Fitting a nanobody to the flagellar assembly protein FliW

A tyrosine on a helix stands out at this site on FliW, a flagellar assembly protein from Micrococcales. The surface also offers leucines, neighbouring aspartates and arginine-bearing strands. All structures and outcomes here are model predictions, untested in the laboratory.

The target: MISSIHFLESLPGLSPATDFDLTSLDDAGLLFSLRGAQDSTRLFAIQPGPYFSEYEPTFGSEVLSALSLDGADDDRRAVLVIVTPSQPDTPATANLLAPLVVNTETGDALQVILEGASWPVRAPLVAA

The starting nanobody: EVQLVESGGGLVQAGGSLRLSCVASGIDHGVDFMAWYRQPPGNERDWVATIVVFPIQYADSVKGRFTVSRDNAKNTLYLQMNSLEPEDTATYYCWDLISEIWGQGTLVTVSS

Computed backbone of the complex, before any changes:
Amino acid sequence: MISSIHFLESLPGLSPATDFDLTSLDDAGLLFSLRGAQDSTRLFAIQPGPYFSEYEPTFGSEVLSALSLDGADDDRRAVLVIVTPSQPDTPATANLLAPLVVNTETGDALQVILEGASWPVRAPLVAA
Amino acid sequence: EVQLVESGGGLVQAGGSLRLSCVASGIDHGVDFMAWYRQPPGNERDWVATIVVFPIQYADSVKGRFTVSRDNAKNTLYLQMNSLEPEDTATYYCWDLISEIWGQGTLVTVSS
């Protein structure tokens, strides 16, 4: 399903782009693309749960409030992580330090840096 | 430029097995971001399976009978199809999720 994503703050290195089309690249919903609405920016993202079963990030009340979410268990809350596809001699990786938090009702999103946590910026997508 | 070439299709009796191959060229990301689809005669393409690195997801209609595997040294994706049924008759396509490129397809016919 295609949907529009509006980041309340532009992603690092992608300023001033804030609007992206989110497209599922497969019918299983494993891989998504984020395509800039007004430029050629293209990012890949996954839902982290199928890959990182112990990854349960928590977000402060300021983040949840900014996204109009009613706490951590709001059904409208979605978490995505940016994926860099594999390259020769380099595995595909996910940025677990800086997930994307999305309100699925409004399309509003933020990238949140999980400071104080030891999550890697380049977590390999491999079987544990 | 990404190109995907499927092979291994043919005529097989119900209950039989067949192994399809998809050879990819022009990709840097290997065959780690791929899907299999099939198009029965006169119908739309149906999803069969997706691989994004290690979790492999299958359509309910093929679970337990079809297995995806890969050989990244050869940039080749495989679909092992067992316990074939006439309803499995279709042209089978591989799809590269990153480049969004389809192969040309290979026909599988399952006779009763």

Numbering runs sequentially along each chain, not by an antibody scheme. Edits are always in the nanobody, and each trial is compared with the parent sequence, the best design so far.

Q: What does p.Thr50Met + p.Leu97Lys do? Thr50, in CDR2, touches the target's Asp26, while Leu97, in CDR3, rests against its Leu25, Asp26 and Leu31.

A: Predicted binding is much weaker, and no reliable complex emerges. Either extra bulk at 50 or a charge among the target's leucines could be responsible.

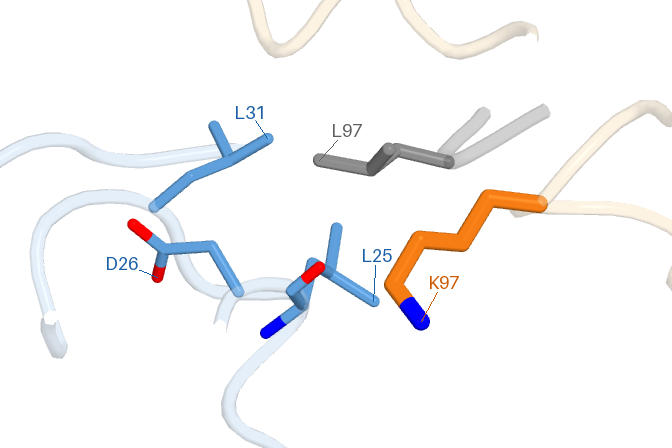
The edit p.Leu97Lys near target Leu25, Asp26 and Leu31, with the old side chain gray, the new one orange and target residues blue. Only one of the repeated predictions is pictured each time, with dashes for its possible hydrogen bonds; the text follows the consensus of the predictions, so the two can differ.

Q: How does p.Phe54Tyr + p.Gln57Ala + p.Ile98Leu fare? In CDR2, Phe54 touches target Ala127, and Gln57 meets Ala28 and Leu30. CDR3's Ile98 lies against target Phe44 and Pro85, its backbone hydrogen-bonded to Arg42.

A: The combination is predicted to bind better and becomes the parent sequence. Tyr54 spreads across target Tyr51, Leu125, Val126 and Ala127, and hydrogen-bonds to the Tyr51 backbone. Ala57 only grazes the target, and Leu98 keeps the isoleucine's contacts. Broader coverage at 54 may contribute, but no edit can take sole credit.

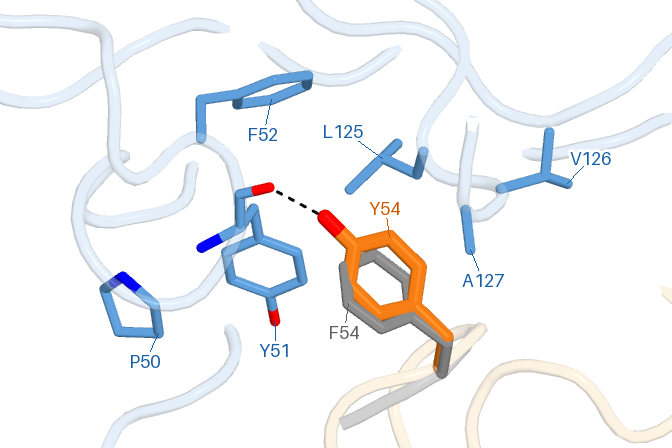
The edit p.Phe54Tyr beside target Tyr51 and Leu125 to Ala127.

Q: What about p.Phe33Tyr, which adds a hydroxyl to the CDR1 ring touching target Pro85 and Ala92?

A: It is expected to hurt badly, leaving the binder's placement uncertain. These nonpolar surroundings may offer the hydroxyl neither room nor a hydrogen-bonding partner.

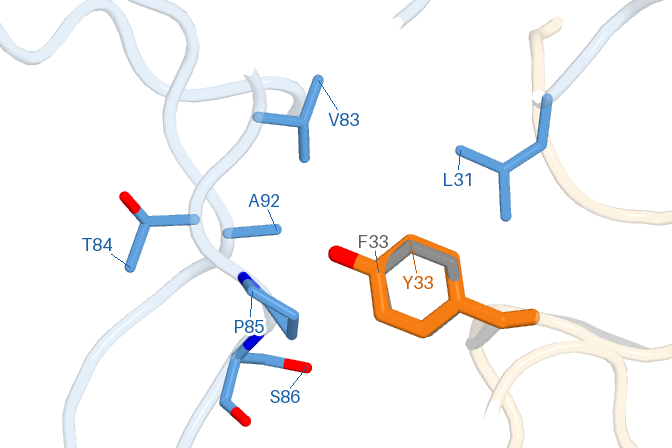
The edit p.Phe33Tyr near target Leu31, Pro85 and Ala92.

Q: Pro55, in CDR2, sits against target Leu30 and Tyr51. What follows from p.Pro55Phe?

A: Predicted binding is about the same, and the parent sequence stays. The ring also reaches target Pro50, and the binder's Val52 regains a backbone hydrogen bond to Tyr51 lost in the second trial. These additions bring no clear benefit.

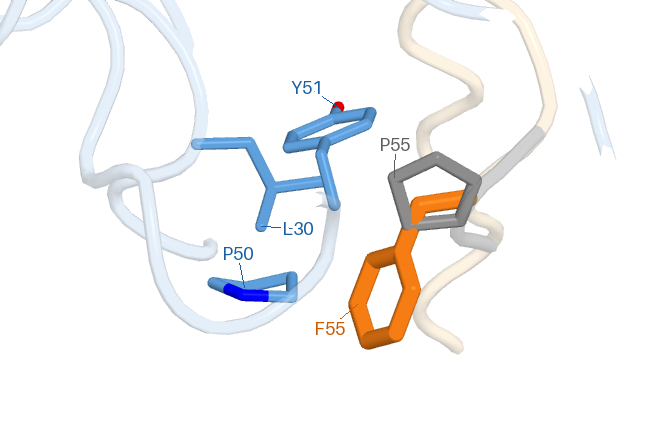
The edit p.Pro55Phe with target Leu30, Pro50 and Tyr51.

Q: What happens with p.Phe33Leu + p.Tyr54Ser? It replaces the rings facing target Pro85 and Ala92, and Tyr51 and Leu125 to Ala127, respectively.

A: The variant scores far below the parent sequence, with no dependable binding geometry. Lost nonpolar surface is a plausible cause, though this trial cannot say which ring matters more.

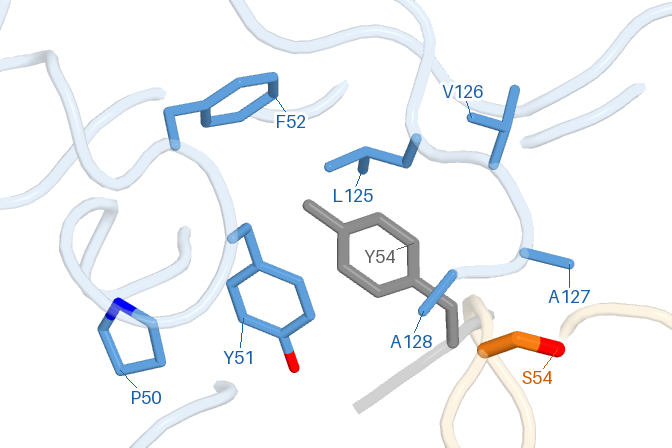
The edit p.Tyr54Ser near target Tyr51 and Leu125 to Ala127.

Q: What comes of p.Leu97Gly, removing the side chain that meets target Leu25, Asp26 and Leu31?

A: The design is predicted to bind much worse. Gly97 makes a backbone hydrogen bond to target Arg42 but loses the leucine's contacts. Elsewhere, the binder's His29 and Tyr37 lose hydrogen bonds to Ser86 and Asp27, suggesting that Leu97 helps seat the whole interface.

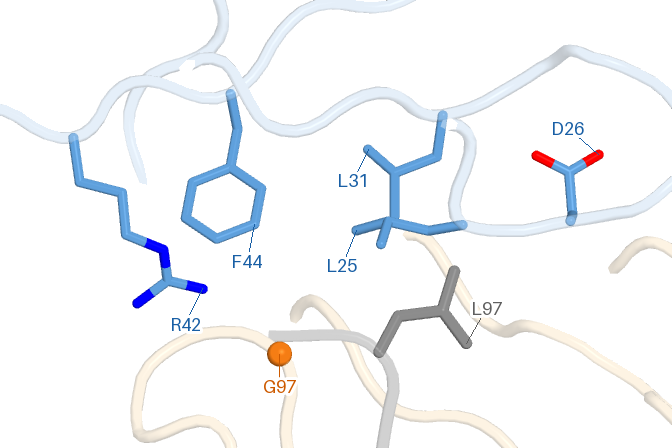
The edit p.Leu97Gly among target Leu25, Asp26, Leu31 and Arg42.

Q: CDR1's Asp28 touches target Pro88, and Thr50 now lies against Asp26 and Leu30. What is the effect of p.Asp28Glu + p.Thr50Ser?

A: The pair scores level with the parent sequence and is not kept. Glu28 merely brushes the target's Ser86 to Pro88, while Ser50 gives up Leu30 but hydrogen-bonds to Asp26. A small hydroxyl side chain seems acceptable here.

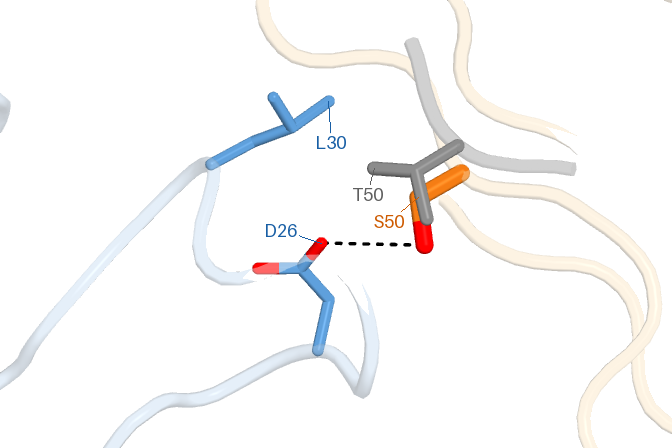
The edit p.Thr50Ser beside target Asp26 and Leu30.

Q: And p.Thr50Asp, at that same position facing target Asp26 and Leu30?

A: Predicted binding is far weaker. Asp50 hydrogen-bonds to the backbone of target Asp27 and Ala28, but its negative charge lies close to Asp26. The binder shifts, and its Trp47 and Val52 lose touch with Ala28 and Leu30. Repulsion probably outweighs the new bonds.

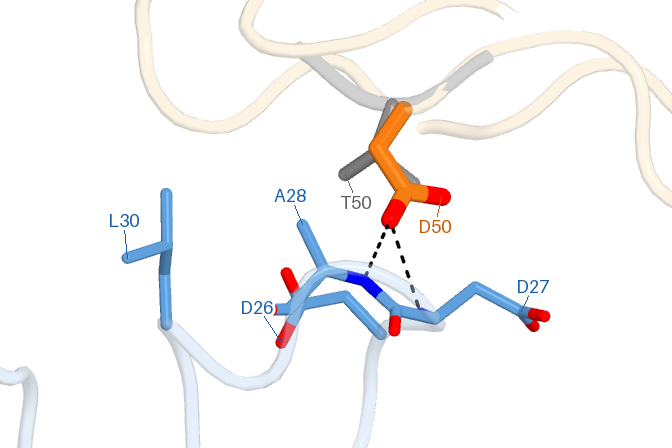
The edit p.Thr50Asp by target Asp26, Asp27, Ala28 and Leu30.

Q: How does p.Thr50Gly do, leaving no side chain where threonine meets target Asp26 and Leu30?

A: It is expected to hurt greatly, and the model cannot settle on a complex. Alongside the serine result, this suggests that the position needs a small side chain, ideally with a hydroxyl for Asp26.

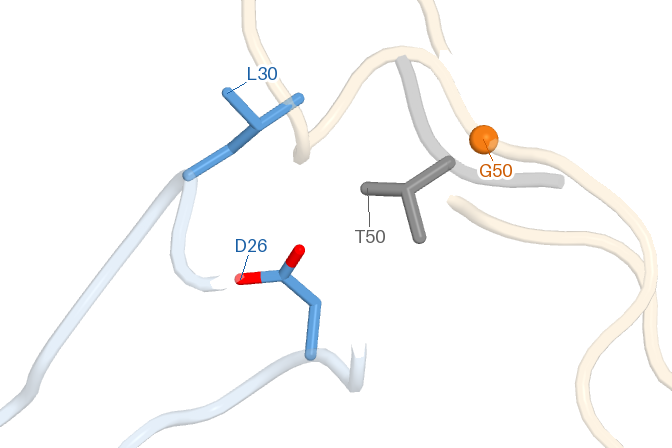
The edit p.Thr50Gly near target Asp26 and Leu30.

Q: Tyr54 covers target Tyr51 and Leu125 to Ala127, and CDR3's Glu100 forms salt bridges with Arg35 and Arg42. Where does p.Tyr54Ser + p.Glu100Gln lead?

A: Predicted binding hardly changes, and the parent sequence stands. Ser54 touches only Ala127, and neutral Gln100 just skims Leu25 and Arg42. The contacts do not explain why such losses cost so little. Since serine is tolerated here, p.Phe33Leu becomes the likelier cause of the fifth trial's decline.

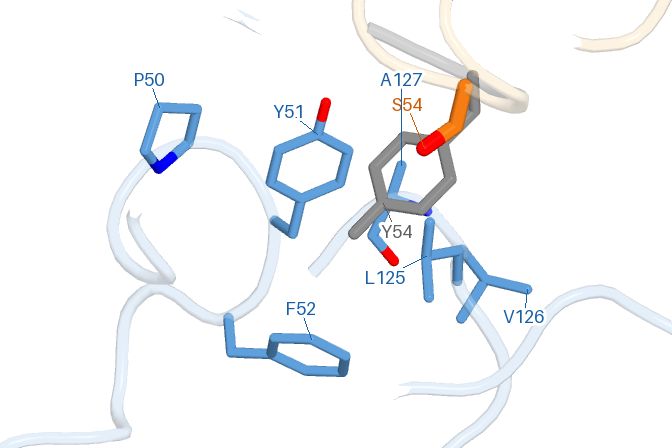
The edit p.Tyr54Ser with target Tyr51 and Leu125 to Ala127.

Q: What does p.Leu97Glu do where leucine contacts target Leu25, Asp26 and Leu31?

A: The variant scores far below the parent sequence and has no trustworthy docked position. A carboxylate is probably doubly unsuited here, being costly to bury against leucines and repelled by Asp26.

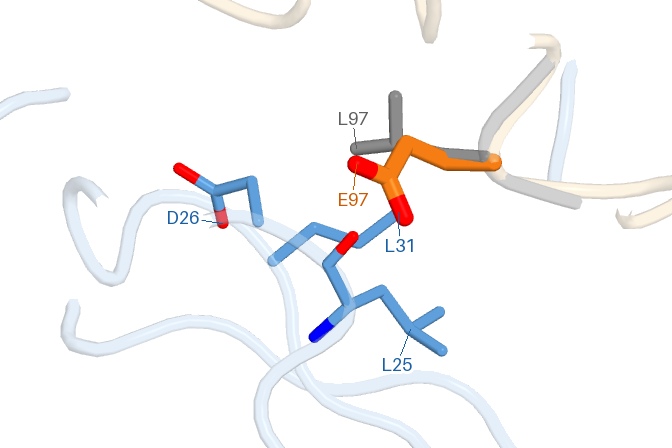
The edit p.Leu97Glu near target Leu25, Asp26 and Leu31.

Q: Leu98 rests on target Phe44 and Pro85, with a backbone hydrogen bond to Arg42. How does p.Leu98Val compare?

A: It is predicted to bind worse. Val98 keeps the same partners, so the contacts alone give no explanation. Its shorter side chain may fill the space less snugly.

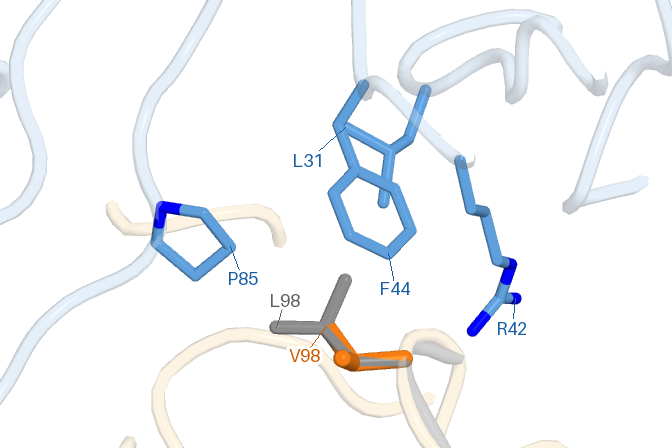
The edit p.Leu98Val beside target Arg42, Phe44 and Pro85.

Q: What about p.Pro55Val, where proline lies against target Leu30 and Tyr51?

A: Predicted binding is stronger, and this becomes the parent sequence. Val55 adds target Pro50, the binder's Phe33 reaches Leu31, and Val52 recovers its backbone hydrogen bond to Tyr51. Phenylalanine at 55 made the same gains without benefit, so valine's compact shape may be what distinguishes it.

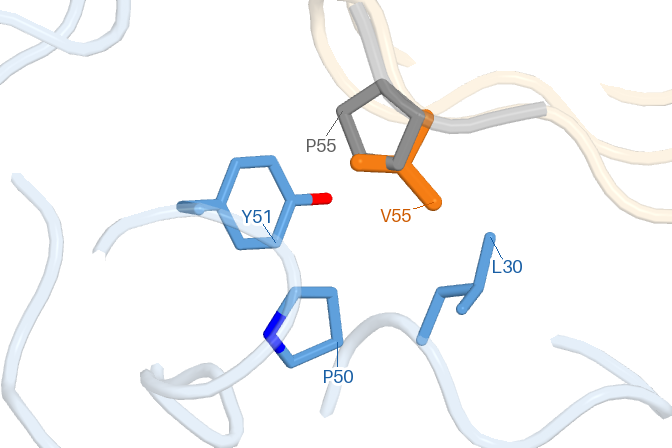
The edit p.Pro55Val with target Leu30, Pro50 and Tyr51.

Q: What results from p.Leu98Phe, enlarging the residue that meets target Phe44, Pro85 and Arg42?

A: This edit is expected to hurt. Phe98 keeps those partners and adds target Leu31, but the binder's Phe33 trades Leu31 and Pro85 for Ala92, and its Asp32 loses a hydrogen bond to Ser86. The larger ring seems to crowd CDR1.

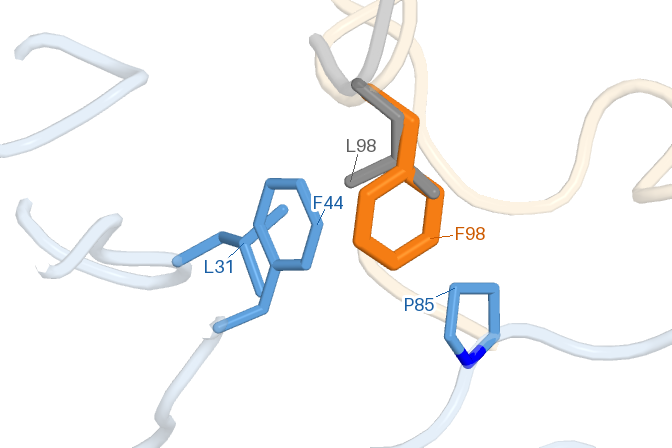
The edit p.Leu98Phe among target Leu31, Phe44 and Pro85.

Q: How does p.Tyr54Arg + p.Leu98Asn fare? Tyr54 spans target Tyr51 and Leu125 to Ala127, while Leu98 contacts Phe44, Pro85 and Arg42.

A: Together they are predicted to bind far worse. Arg54 hydrogen-bonds to the backbone of Tyr51 and Leu125, while Asn98 keeps Phe44 and Arg42 but loses Pro85. A polar amide on this nonpolar patch is a reasonable suspect, although arginine may share the blame.

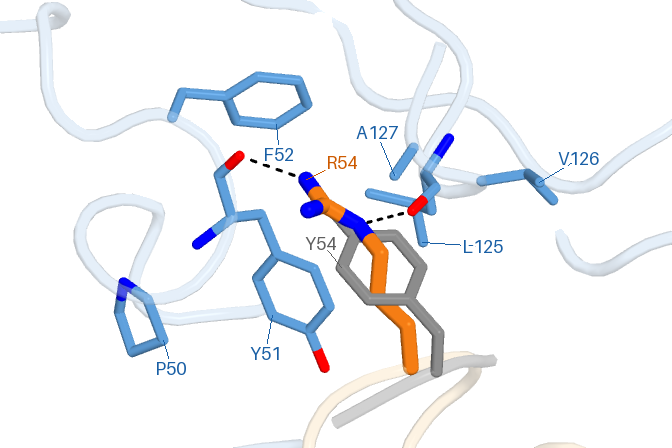
The edit p.Tyr54Arg beside target Tyr51 and Leu125 to Ala127.

Q: CDR2's Val52 touches target Leu30, Leu31 and Tyr51. Both it and Tyr54 hydrogen-bond to the Tyr51 backbone. What does p.Val52Gly + p.Tyr54Phe do?

A: The pair scores above the parent sequence and replaces it. Both hydrogen bonds go and Gly52 makes little contact, but Phe54 still covers target Tyr51 and Leu125 to Ala127. The binder's Phe33 swaps Pro85 for Tyr51, while Thr50 gains a hydrogen bond to Asp26 and Trp95 one to the Leu25 backbone. Removing valine may make room for this rearrangement, though neither edit is tested alone.

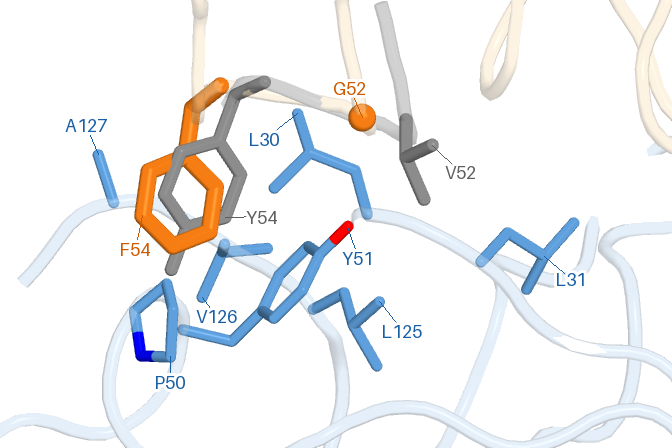
The edits p.Val52Gly + p.Tyr54Phe near target Leu30, Leu31, Tyr51 and Leu125 to Ala127.

Q: What is the effect of p.Leu97Pro on the residue nestled against target Leu25, Asp26 and Leu31?

A: Predicted binding is much weaker, with no credible arrangement of the chains. Proline is nonpolar, but it lacks leucine's reach and may distort the CDR3 backbone.

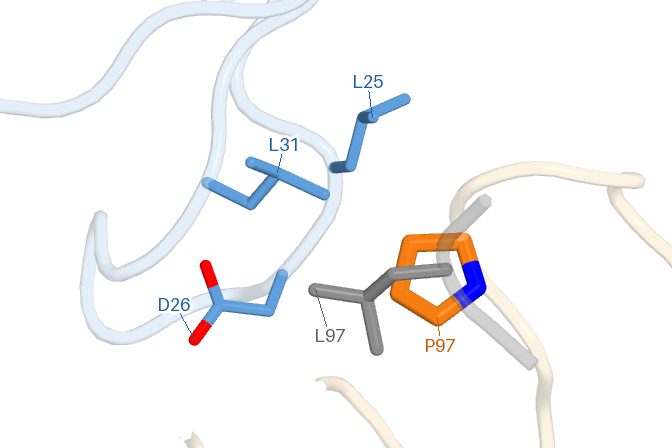
The edit p.Leu97Pro near target Leu25, Asp26 and Leu31.

Q: And p.Phe54Leu + p.Leu97Ile? Phe54 lies across target Tyr51 and Leu125 to Ala127, and Leu97 against Leu25, Asp26 and Leu31.

A: These edits are expected to hurt severely, and the docking becomes uncertain. Position 54 tolerated serine earlier, which points tentatively to isoleucine's different branching at 97. The ring at 54 could, however, matter more beside Gly52.

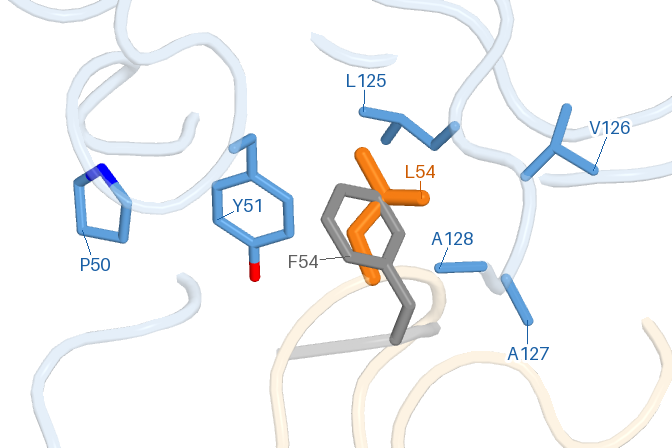
The edit p.Phe54Leu near target Tyr51 and Leu125 to Ala127.

Q: Phe33 now touches target Leu31 and Tyr51. What follows from p.Phe33Ile?

A: The design scores far below the parent sequence, and no convincing complex forms. Isoleucine probably cannot reproduce the flat ring's fit, so being hydrophobic does not seem enough.

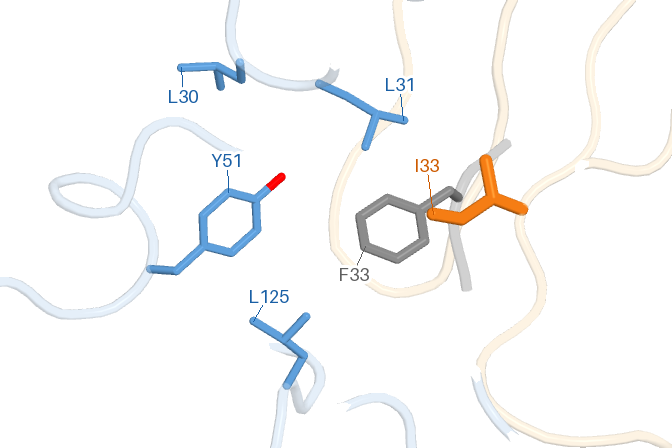
The edit p.Phe33Ile near target Leu31 and Tyr51.

The best design overall comes from the sixteenth trial and carries p.Val52Gly + p.Pro55Val + p.Gln57Ala + p.Ile98Leu, with position 54 back at phenylalanine. Its interface is modelled with confidence, and it is predicted to bind far better than the starting nanobody.

The final sequence: EVQLVESGGGLVQAGGSLRLSCVASGIDHGVDFMAWYRQPPGNERDWVATIGVFVIAYADSVKGRFTVSRDNAKNTLYLQMNSLEPEDTATYYCWDLLSEIWGQGTLVTVSS

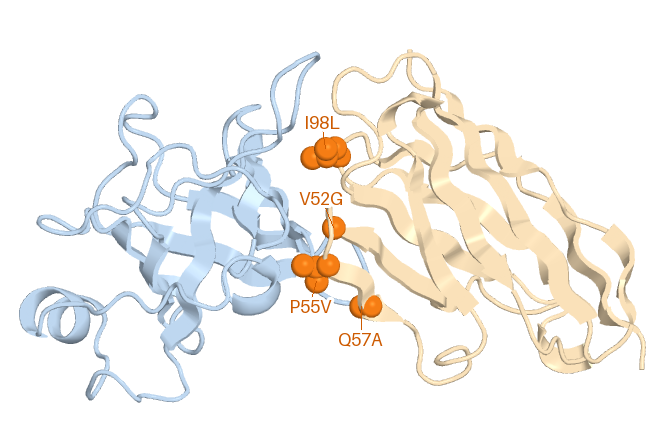
The whole final complex, with the target pale blue, the binder pale orange and side chains that differ from the start as orange spheres.

The predictions favor a closely fitted nonpolar core. On the binder, that means Phe33 against target Leu31 and Tyr51, Leu97 against Leu25 and Leu31, and Leu98 against Phe44 and Pro85. Position 50 suits a small hydroxyl side chain facing Asp26, and position 55 a compact valine against Leu30, Pro50 and Tyr51. Gly52 is favored together with Phe54, although position 54 and the salt bridges from Glu100 appear more forgiving. Framework residues Tyr37 and Trp47 meet target Asp27 throughout the start and finish, but are untested.

The predictions argue against negative charge near target Asp26, removing the side chain at binder position 50 or 97, resizing Leu98, and replacing Phe33, even with a close chemical relative.